The target is coiled-coil-helix-coiled-coil-helix domain-containing protein 7, from Endopterygota.

Target sequence: MPRNPNAERDNPCLKEQELSFKCLNKNNFDRDKCEVYFANYNNCKEFWNKVRSDRRAQGIVPYLPPVEERAEIKADYMKTKPKL

Starting minibinder sequence: SSKKEEEKEVKELFKLVNKLSAKSLKKMLKLLYEKGAADAFAVLMELLDYKKKGMSEKEVIEKYEELSEDEKESYVAMYRNYSKDIEKLIKKD

A model of the two together, with the target as the first chain:
Amino acid sequence: MPRNPNAERDNPCLKEQELSFKCLNKNNFDRDKCEVYFANYNNCKEFWNKVRSDRRAQGIVPYLPPVEERAEIKADYMKTKPKL
Amino acid sequence: SSKKEEEKEVKELFKLVNKLSAKSLKKMLKLLYEKGAADAFAVLMELLDYKKKGMSEKEVIEKYEELSEDEKESYVAMYRNYSKDIEKLIKKD
């Protein structure tokens, strides 16, 4: 059975996580120097956790939207909460 | 493991994370990076955010209960796979 090679399917915040890793590696793993990247990563996770929670409540499956739908869903949520 | 045991492990994990100094945190982040432990890294980052926000153990468990089953498993796995590493780092402080 082929392993899913695209972690983006399962992790909607993969890019933000990778940016946080890159910052840490550049800054001798000093978390304080990378606070903006961690905040962005955490905000991304909170956003998609809310999306999953909302879809679970509405009975919409899959709870984590497919990759191709994510940009539109994010744009729709940003109409009401632009700072996510 | 039972659901209650898993919650107990997550509480303990948060207690350990609260005890990490800045020096020990750097070492833990480097270890997770070198192991390619993305799930454990994600858990640590979230718990550090909770620490920064001053969240209680009760509030952390409430957030944990809202997670998907896969995410919950990542928390339990972080504790079971890395709690001893964290304890060692705390003792060196």

The structures and binding effects described here all come from computation, not from measurement.

With Y33K, in helix 2 of the binder, the variant is predicted to bind worse than the starting design. The binder's Tyr33 rests against the target's Phe21, Asn25 and Phe29, and a lysine is probably a poor substitute for a ring among those aromatic side chains. The variant cannot be placed reliably on the target, so its own contacts are unknown. The starting sequence remains the working design.

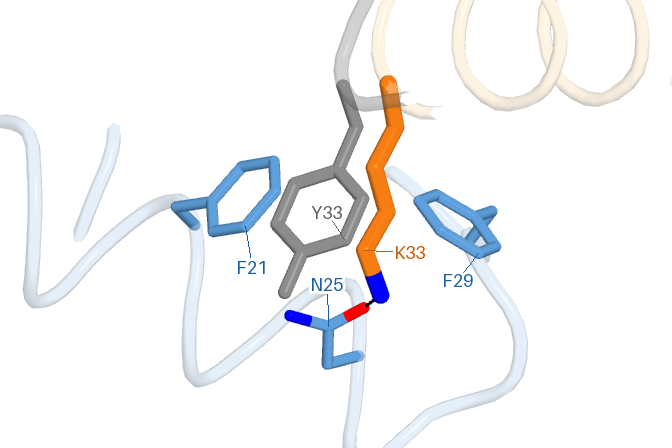
Y33K beside the target's Phe21, Asn25 and Phe29, with the old side chain in gray, the new one in orange and target residues in blue. These views use one predicted model apiece and draw its polar contacts as dashes; only those that persist from model to model count as bonds in the text.

L48E, in helix 3, leaves predicted affinity about where it was. The binder's Leu48 lies against the target's Arg31. A glutamate could in principle trade that packing for charge attraction, but the model settles on no dependable pose that would show such a pairing. The working design keeps its leucine.

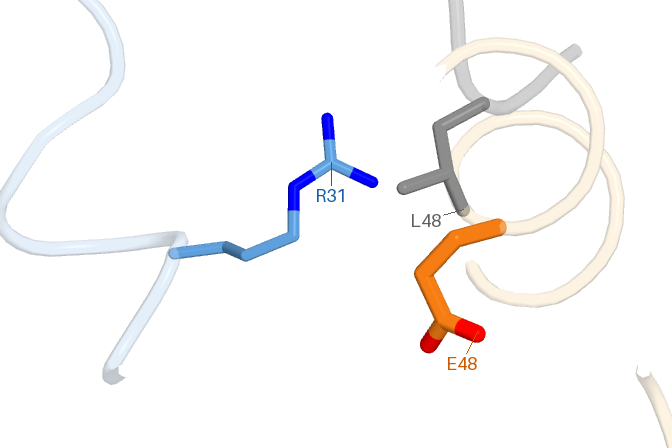
L48E with the target's Arg31.

M45F, also in helix 3, makes no clear difference to predicted binding. The binder's Met45 sits on the target's Phe38 and Tyr41. Phenylalanine keeps both contacts and reaches the target's Ser20, while the binder's Glu46 gains a salt bridge to the target's Lys45. The site appears to accept either hydrophobic side chain, and the added contacts bring no evident benefit. Met45 stays.

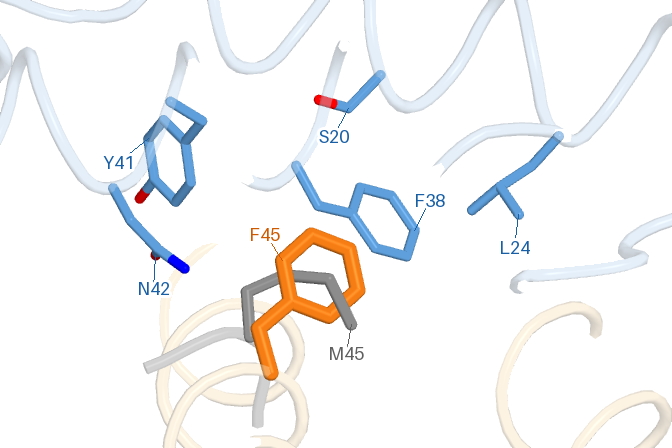
M45F among the target's Ser20, Leu24, Phe38, Tyr41 and Asn42.

A variant combining L25Y in helix 2 with A42N in helix 3 is, by the model, about as likely to bind as the working design. The binder's Tyr25 keeps leucine's packing against the target's Arg31 and adds a hydrogen bond to that residue's backbone, while Asn42, like the alanine it replaces, only grazes the target. The binder shifts, gaining contacts with the target's Phe29 and Asp30 but losing others with Gln17, Tyr41 and Asn42. These may cancel out, and neither change is kept.

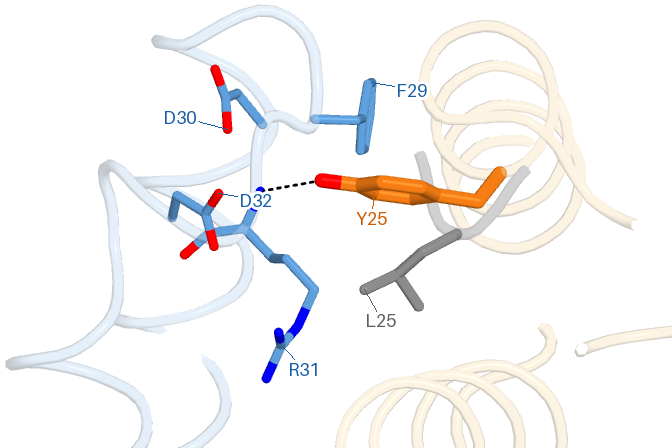
L25Y near the target's Phe29, Asp30, Arg31 and Asp32.

With K30L, in helix 2, predicted affinity falls. The binder's Lys30 leans on Phe29 in a target loop, as the long hydrocarbon stem of a lysine allows. Leucine might seem a natural partner for that ring, yet the variant has no trustworthy pose, so the contacts cannot explain the loss. Lys30 is retained.

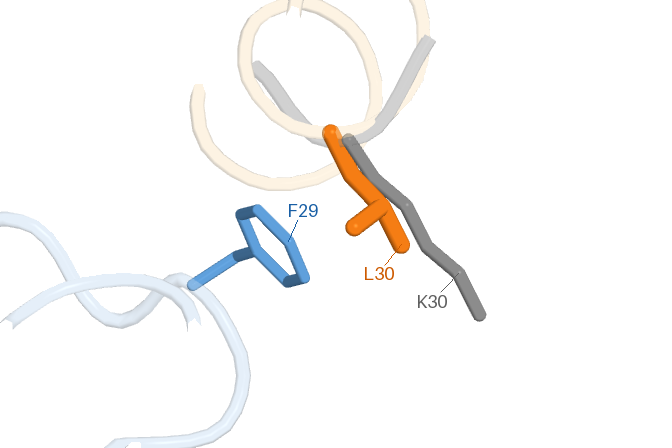
K30L by the target's Phe29, with the variant laid onto the earlier design's pose.

E46D and K52D, both in helix 3, together improve the modelled interface. The binder's Glu46 only brushes the target, whereas the shorter Asp46 forms a salt bridge with the target's Lys45. Reversing the charge at binder position 52 exchanges a salt bridge to the target's Glu35 for one to its Arg31. Each aspartate thus meets a basic partner, though their shares in the gain cannot be separated. Both enter the working design.

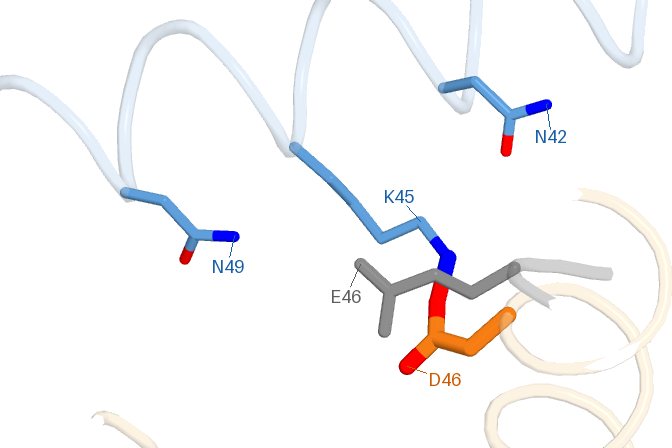
E46D alongside the target's Asn42, Lys45 and Asn49.

When F41M in helix 3 is paired with E71Q in helix 5, predicted affinity rises sharply. The binder's Phe41 contacts the target's Phe21 and Leu24, and methionine keeps only Phe21. The binder's Gln71 gives up glutamate's salt bridge to the target's Arg52. Elsewhere, the binder's Leu29 gains packing against the target's Arg31, and a backbone hydrogen bond to the target's Gln17 disappears. These contacts do not readily explain so large a gain, although a flexible methionine may let the helices seat better. Both changes are carried forward.

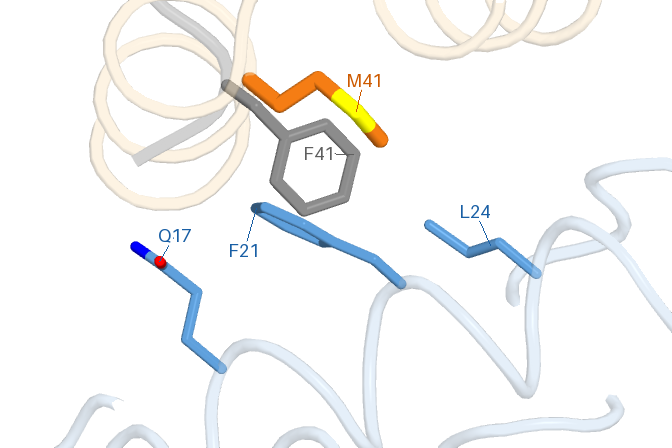
F41M with the target's Gln17, Phe21 and Leu24.

Y33K together with E66N, in helix 4, gives a variant predicted to bind far worse. The binder's Lys33 still reaches the target's Asn25 and Phe29 but loses the tyrosine's contact with Phe21. At binder position 66, the backbone hydrogen bond to the target's Arg52 survives and the one to Arg56 goes. A new hydrogen bond from the binder's Asp49 to the target's Asn42 evidently does not compensate. The missing ring probably contributes, given the earlier Y33K result, and both changes are dropped.

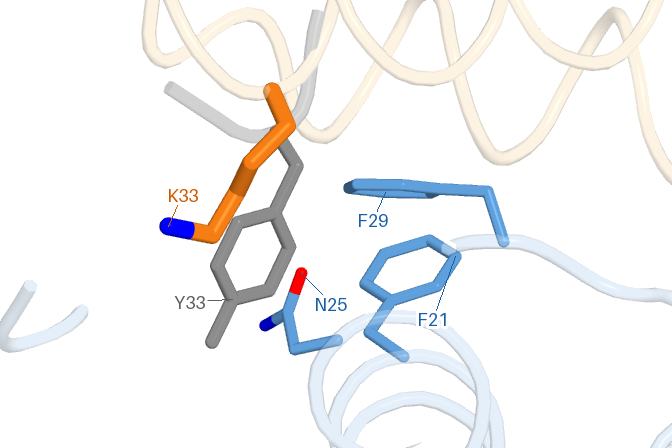
Y33K and the target's Phe21, Asn25 and Phe29.

With D46I and L48N in helix 3, the modelled interface deteriorates badly. Isoleucine cannot make the salt bridge from the binder's Asp46 to the target's Lys45, and the polar Asn48 hardly reaches the target's Arg31. The binder's Leu25 and Leu29 also come away from that arginine. Some new packing appears along helix 3, but the lost charge pair and the uncovered arginine plausibly outweigh it. The working design is unchanged.

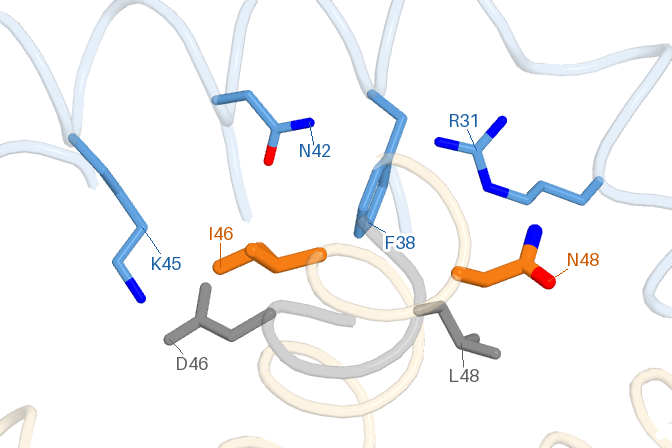
D46I and L48N with the target's Arg31, Phe38, Asn42 and Lys45.

The variant carrying K35F in helix 2 and D52K in helix 3 is much less likely to bind, by the model. Binder position 35 makes no lasting contact with either side chain. Lysine at position 52 returns to the target's Glu35 and leaves the target's Arg31 without its salt bridge, and the binder's Leu29 loses that arginine too. This suggests that Arg31 is the more valuable partner, though an indirect effect of K35F is possible. Neither change is adopted.

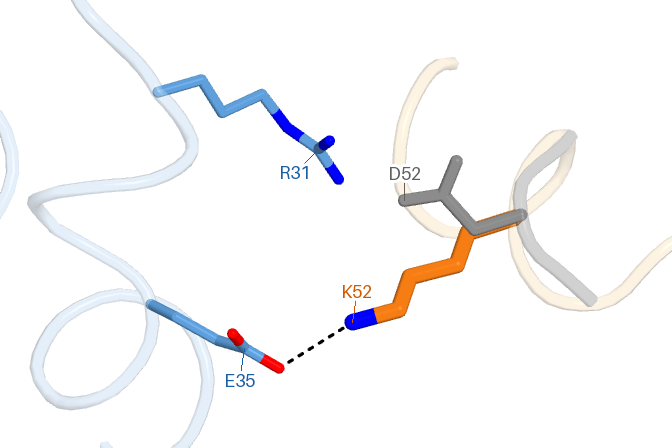
D52K with the target's Arg31 and Glu35.

A42S and M45W, both in helix 3, bring a steep fall in predicted affinity. The binder's Ser42 makes hydrogen bonds to the target's Tyr41 and Lys45, the latter through backbone, where alanine had only glancing contacts. The binder's Trp45 keeps the target's Phe38 and Tyr41 and adds Leu24 and Arg31, but loses Phe21. The binder's Leu29 also parts from the target's Arg31, and its Glu66 from the target's Arg52. The bulky indole may disturb neighbouring contacts, though the serine could share the blame. Both are set aside.

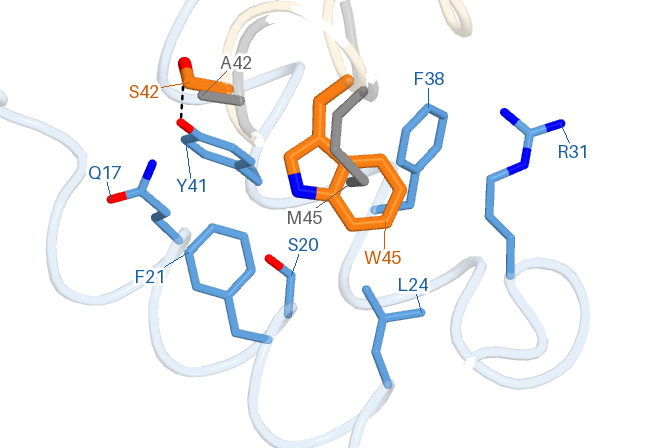
M45W and A42S among the target's Gln17, Ser20, Phe21, Leu24, Arg31, Phe38 and Tyr41.

With the adjacent helix 3 changes L48W and D49L, the binder is predicted to bind much worse. Its Trp48 still lies against the target's Arg31, and its Leu49, like the aspartate before it, makes little contact. However, the binder's Leu25 and Leu29 both lose that arginine, and its Lys53 loses a salt bridge to the target's Glu46. One reading is that tryptophan crowds out the smaller side chains around the arginine. The working design stays as it is.

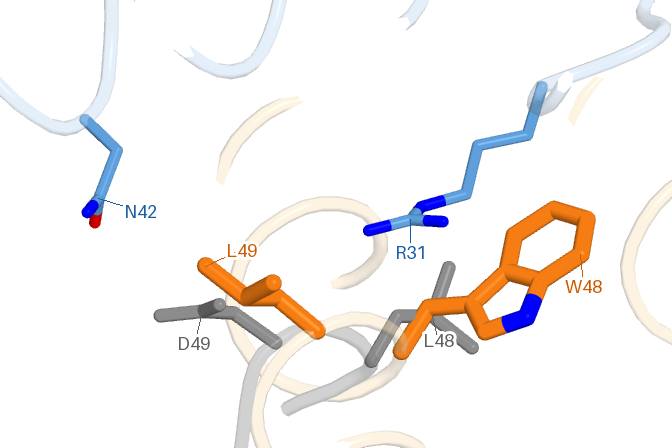
L48W and D49L near the target's Arg31 and Asn42.

K26N in helix 2 and M41W in helix 3 make the modelled interface deteriorate markedly. The binder's Lys26 rests on the target's Phe29 and Asp30, whereas asparagine keeps only Phe29 and hydrogen-bonds to its backbone. The binder's Trp41 spreads beyond the target's Phe21 to Gln17 and Tyr41. The binder also moves, pulling its Leu29 and Lys30 off the target's Phe29. The large ring may be levering helix 2 away from that loop, and neither change is retained.

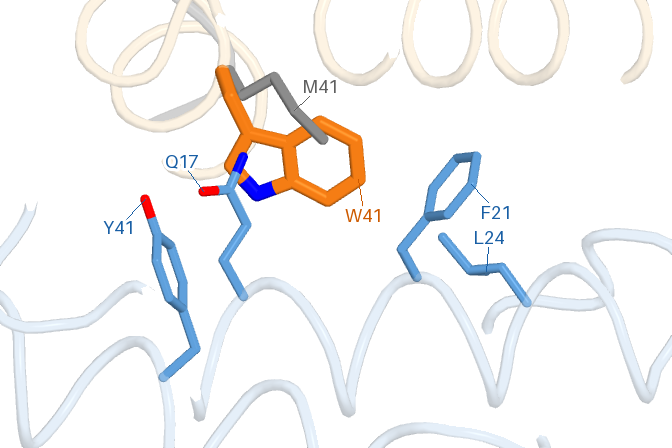
M41W with the target's Gln17, Phe21, Leu24 and Tyr41, the old binder laid onto the new pose.

Combining D49Y in helix 3 with S68W in a loop makes the variant less likely to bind, by the model. Both rings add packing where there was little: the binder's Tyr49 on the target's Asn42, and its Trp68 on the target's Arg52, Arg56 and Tyr63. The binder's Asp70 gains a salt bridge, while its Lys53 loses one and its Glu66 loses a backbone hydrogen bond. The contacts offer no clear reason for the decline, and the pair is not kept.

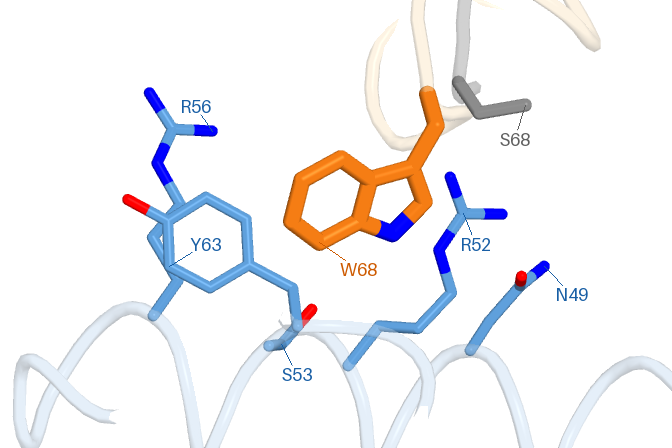
S68W beside the target's Asn49, Arg52, Ser53, Arg56 and Tyr63.

After E66A, in helix 4, predicted affinity is essentially unchanged. The binder's Glu66 has backbone hydrogen bonds with the target's Arg52 and Arg56, whereas alanine merely skims Arg56. Those bonds therefore seem to contribute little. With nothing gained, Glu66 stays in the working design.

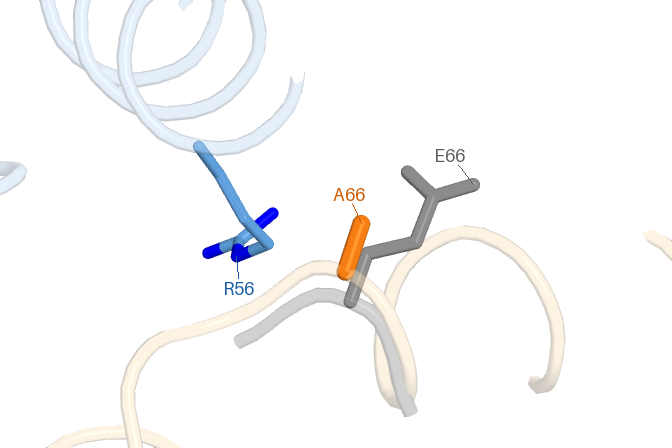
E66A with the target's Arg56.

The L25E variant, altered in helix 2, is predicted to bind better. Where the binder's Leu25 simply lies against the target's Arg31, glutamate forms a salt bridge with it, joining the binder's Asp52. The binder's Met41 also picks up the target's Phe29, while its Lys53 loses the bridge to the target's Glu46. Charge pairing is the likely benefit, since neither leucine nor the earlier tyrosine can offer it. Glu25 joins the working design.

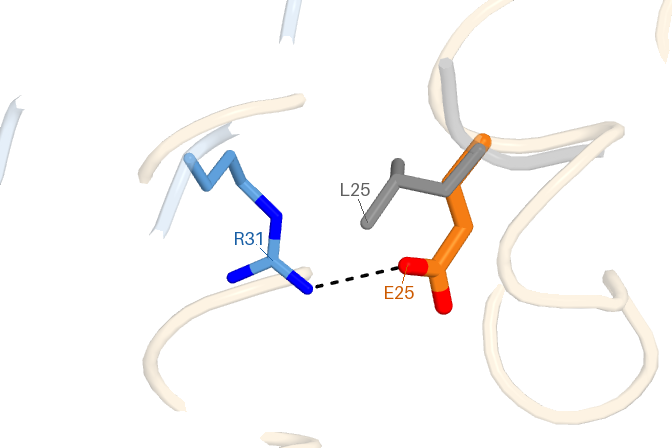
L25E next to the target's Arg31.

With K30N in helix 2 and M41V in helix 3, predicted affinity falls a long way. The binder's Asn30 still contacts the target's Phe29, but the short, branched Val41 reaches only the target's Phe21, where methionine spans both rings. A hydrogen bond that the working design now makes between its Gln71 and the target's Asn49 is also lost. Valine's shorter reach may matter, but replacing Lys30 was already costly in K30L, so either change could be responsible. Both are discarded.

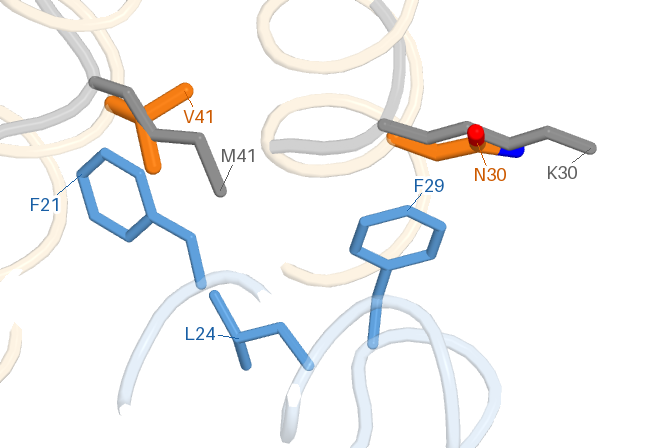
M41V and K30N with the target's Phe21, Leu24 and Phe29.

Y33H in helix 2 with Q71H in helix 5 yields a variant predicted to bind worse. The binder's His33 holds on to the target's Asn25 and Phe29 but not Phe21, and its His71 makes no stable contact in place of glutamine's hydrogen bond to the target's Asn49. A smaller, more polar ring may cover the aromatic patch less well, although the two effects are not separated here. Tyr33 and Gln71 remain in the binder.

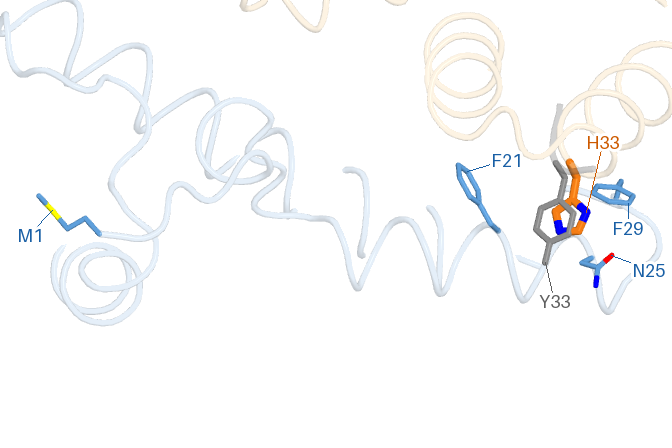
Y33H among the target's Met1, Phe21, Asn25 and Phe29.

When Y33K is made alone on this working design, the modelled interface deteriorates. Lysine contacts the target's Asn25 and Phe29 but misses Phe21. The binder's Met41 also loses the target's Phe29, and its Gln71 the hydrogen bond to the target's Asn49. Every replacement at position 33 that can be placed on the target loses Phe21, which suggests that reaching this ring is an important part of tyrosine's role. The change is not kept.

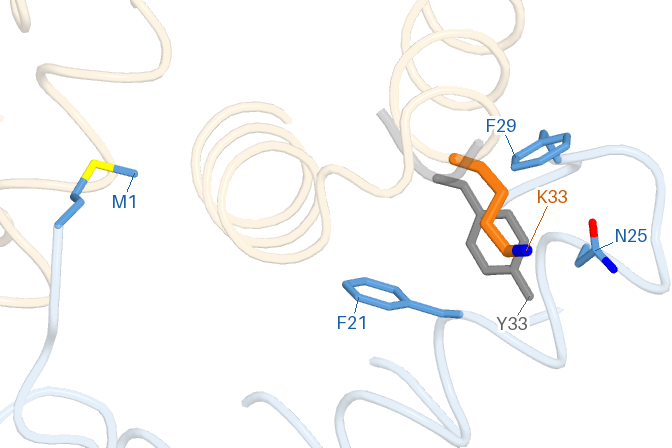
Y33K with the target's Met1, Phe21, Asn25 and Phe29.

The best design overall carries L25E, F41M, E46D, K52D and E71Q. It is predicted to bind far better than the starting design, and its interface is modelled with confidence.

Final sequence: SSKKEEEKEVKELFKLVNKLSAKSEKKMLKLLYEKGAADAMAVLMDLLDYKDKGMSEKEVIEKYEELSEDQKESYVAMYRNYSKDIEKLIKKD

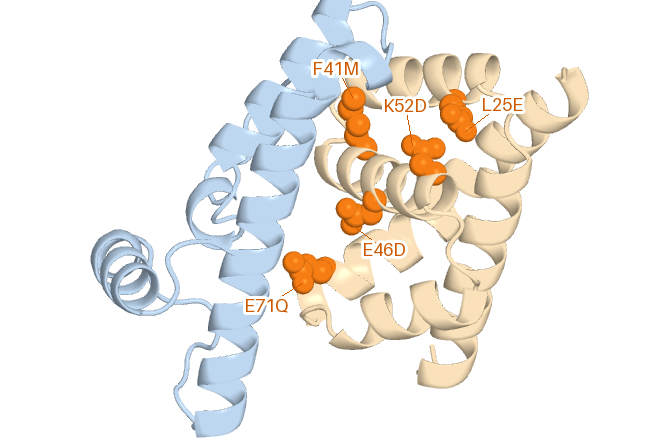
The whole final complex, with the target in pale blue, the binder in pale orange and the side chains that differ from the start as orange spheres.

The predictions favor a binder whose helices 2 and 3 cover the target's aromatic residues and pair acids with the basic ones nearby. On the binder, Tyr33 spans the target's Phe21, Asn25 and Phe29, and Met41 reaches both of those rings. The binder's Lys26, Leu29 and Lys30 gather around the target's Phe29. Binder position 45 suits a hydrophobic side chain against the target's Phe38 and Tyr41, with methionine and phenylalanine faring alike when compared.

Around the target's Arg31, the favored arrangement is acids at binder positions 25 and 52, with leucine packing from positions 29 and 48. An aspartate at binder position 46 meets the target's Lys45, and a glutamine at 71 meets its Asn49. Of the changes kept, only L25E shows its predicted benefit alone, since the others arrive in pairs.

The predictions disfavor lysine at binder position 33 and leucine at 30. Paired changes also argue against histidine at 33, valine at 41, removing the acids at 46 and 52, and tryptophan at 41, 45 or 48. Extra contacts alone are a poor guide on this target: several bulky variants add them while disturbing the packing around the target's Phe29 or Arg31, and are predicted to bind much worse.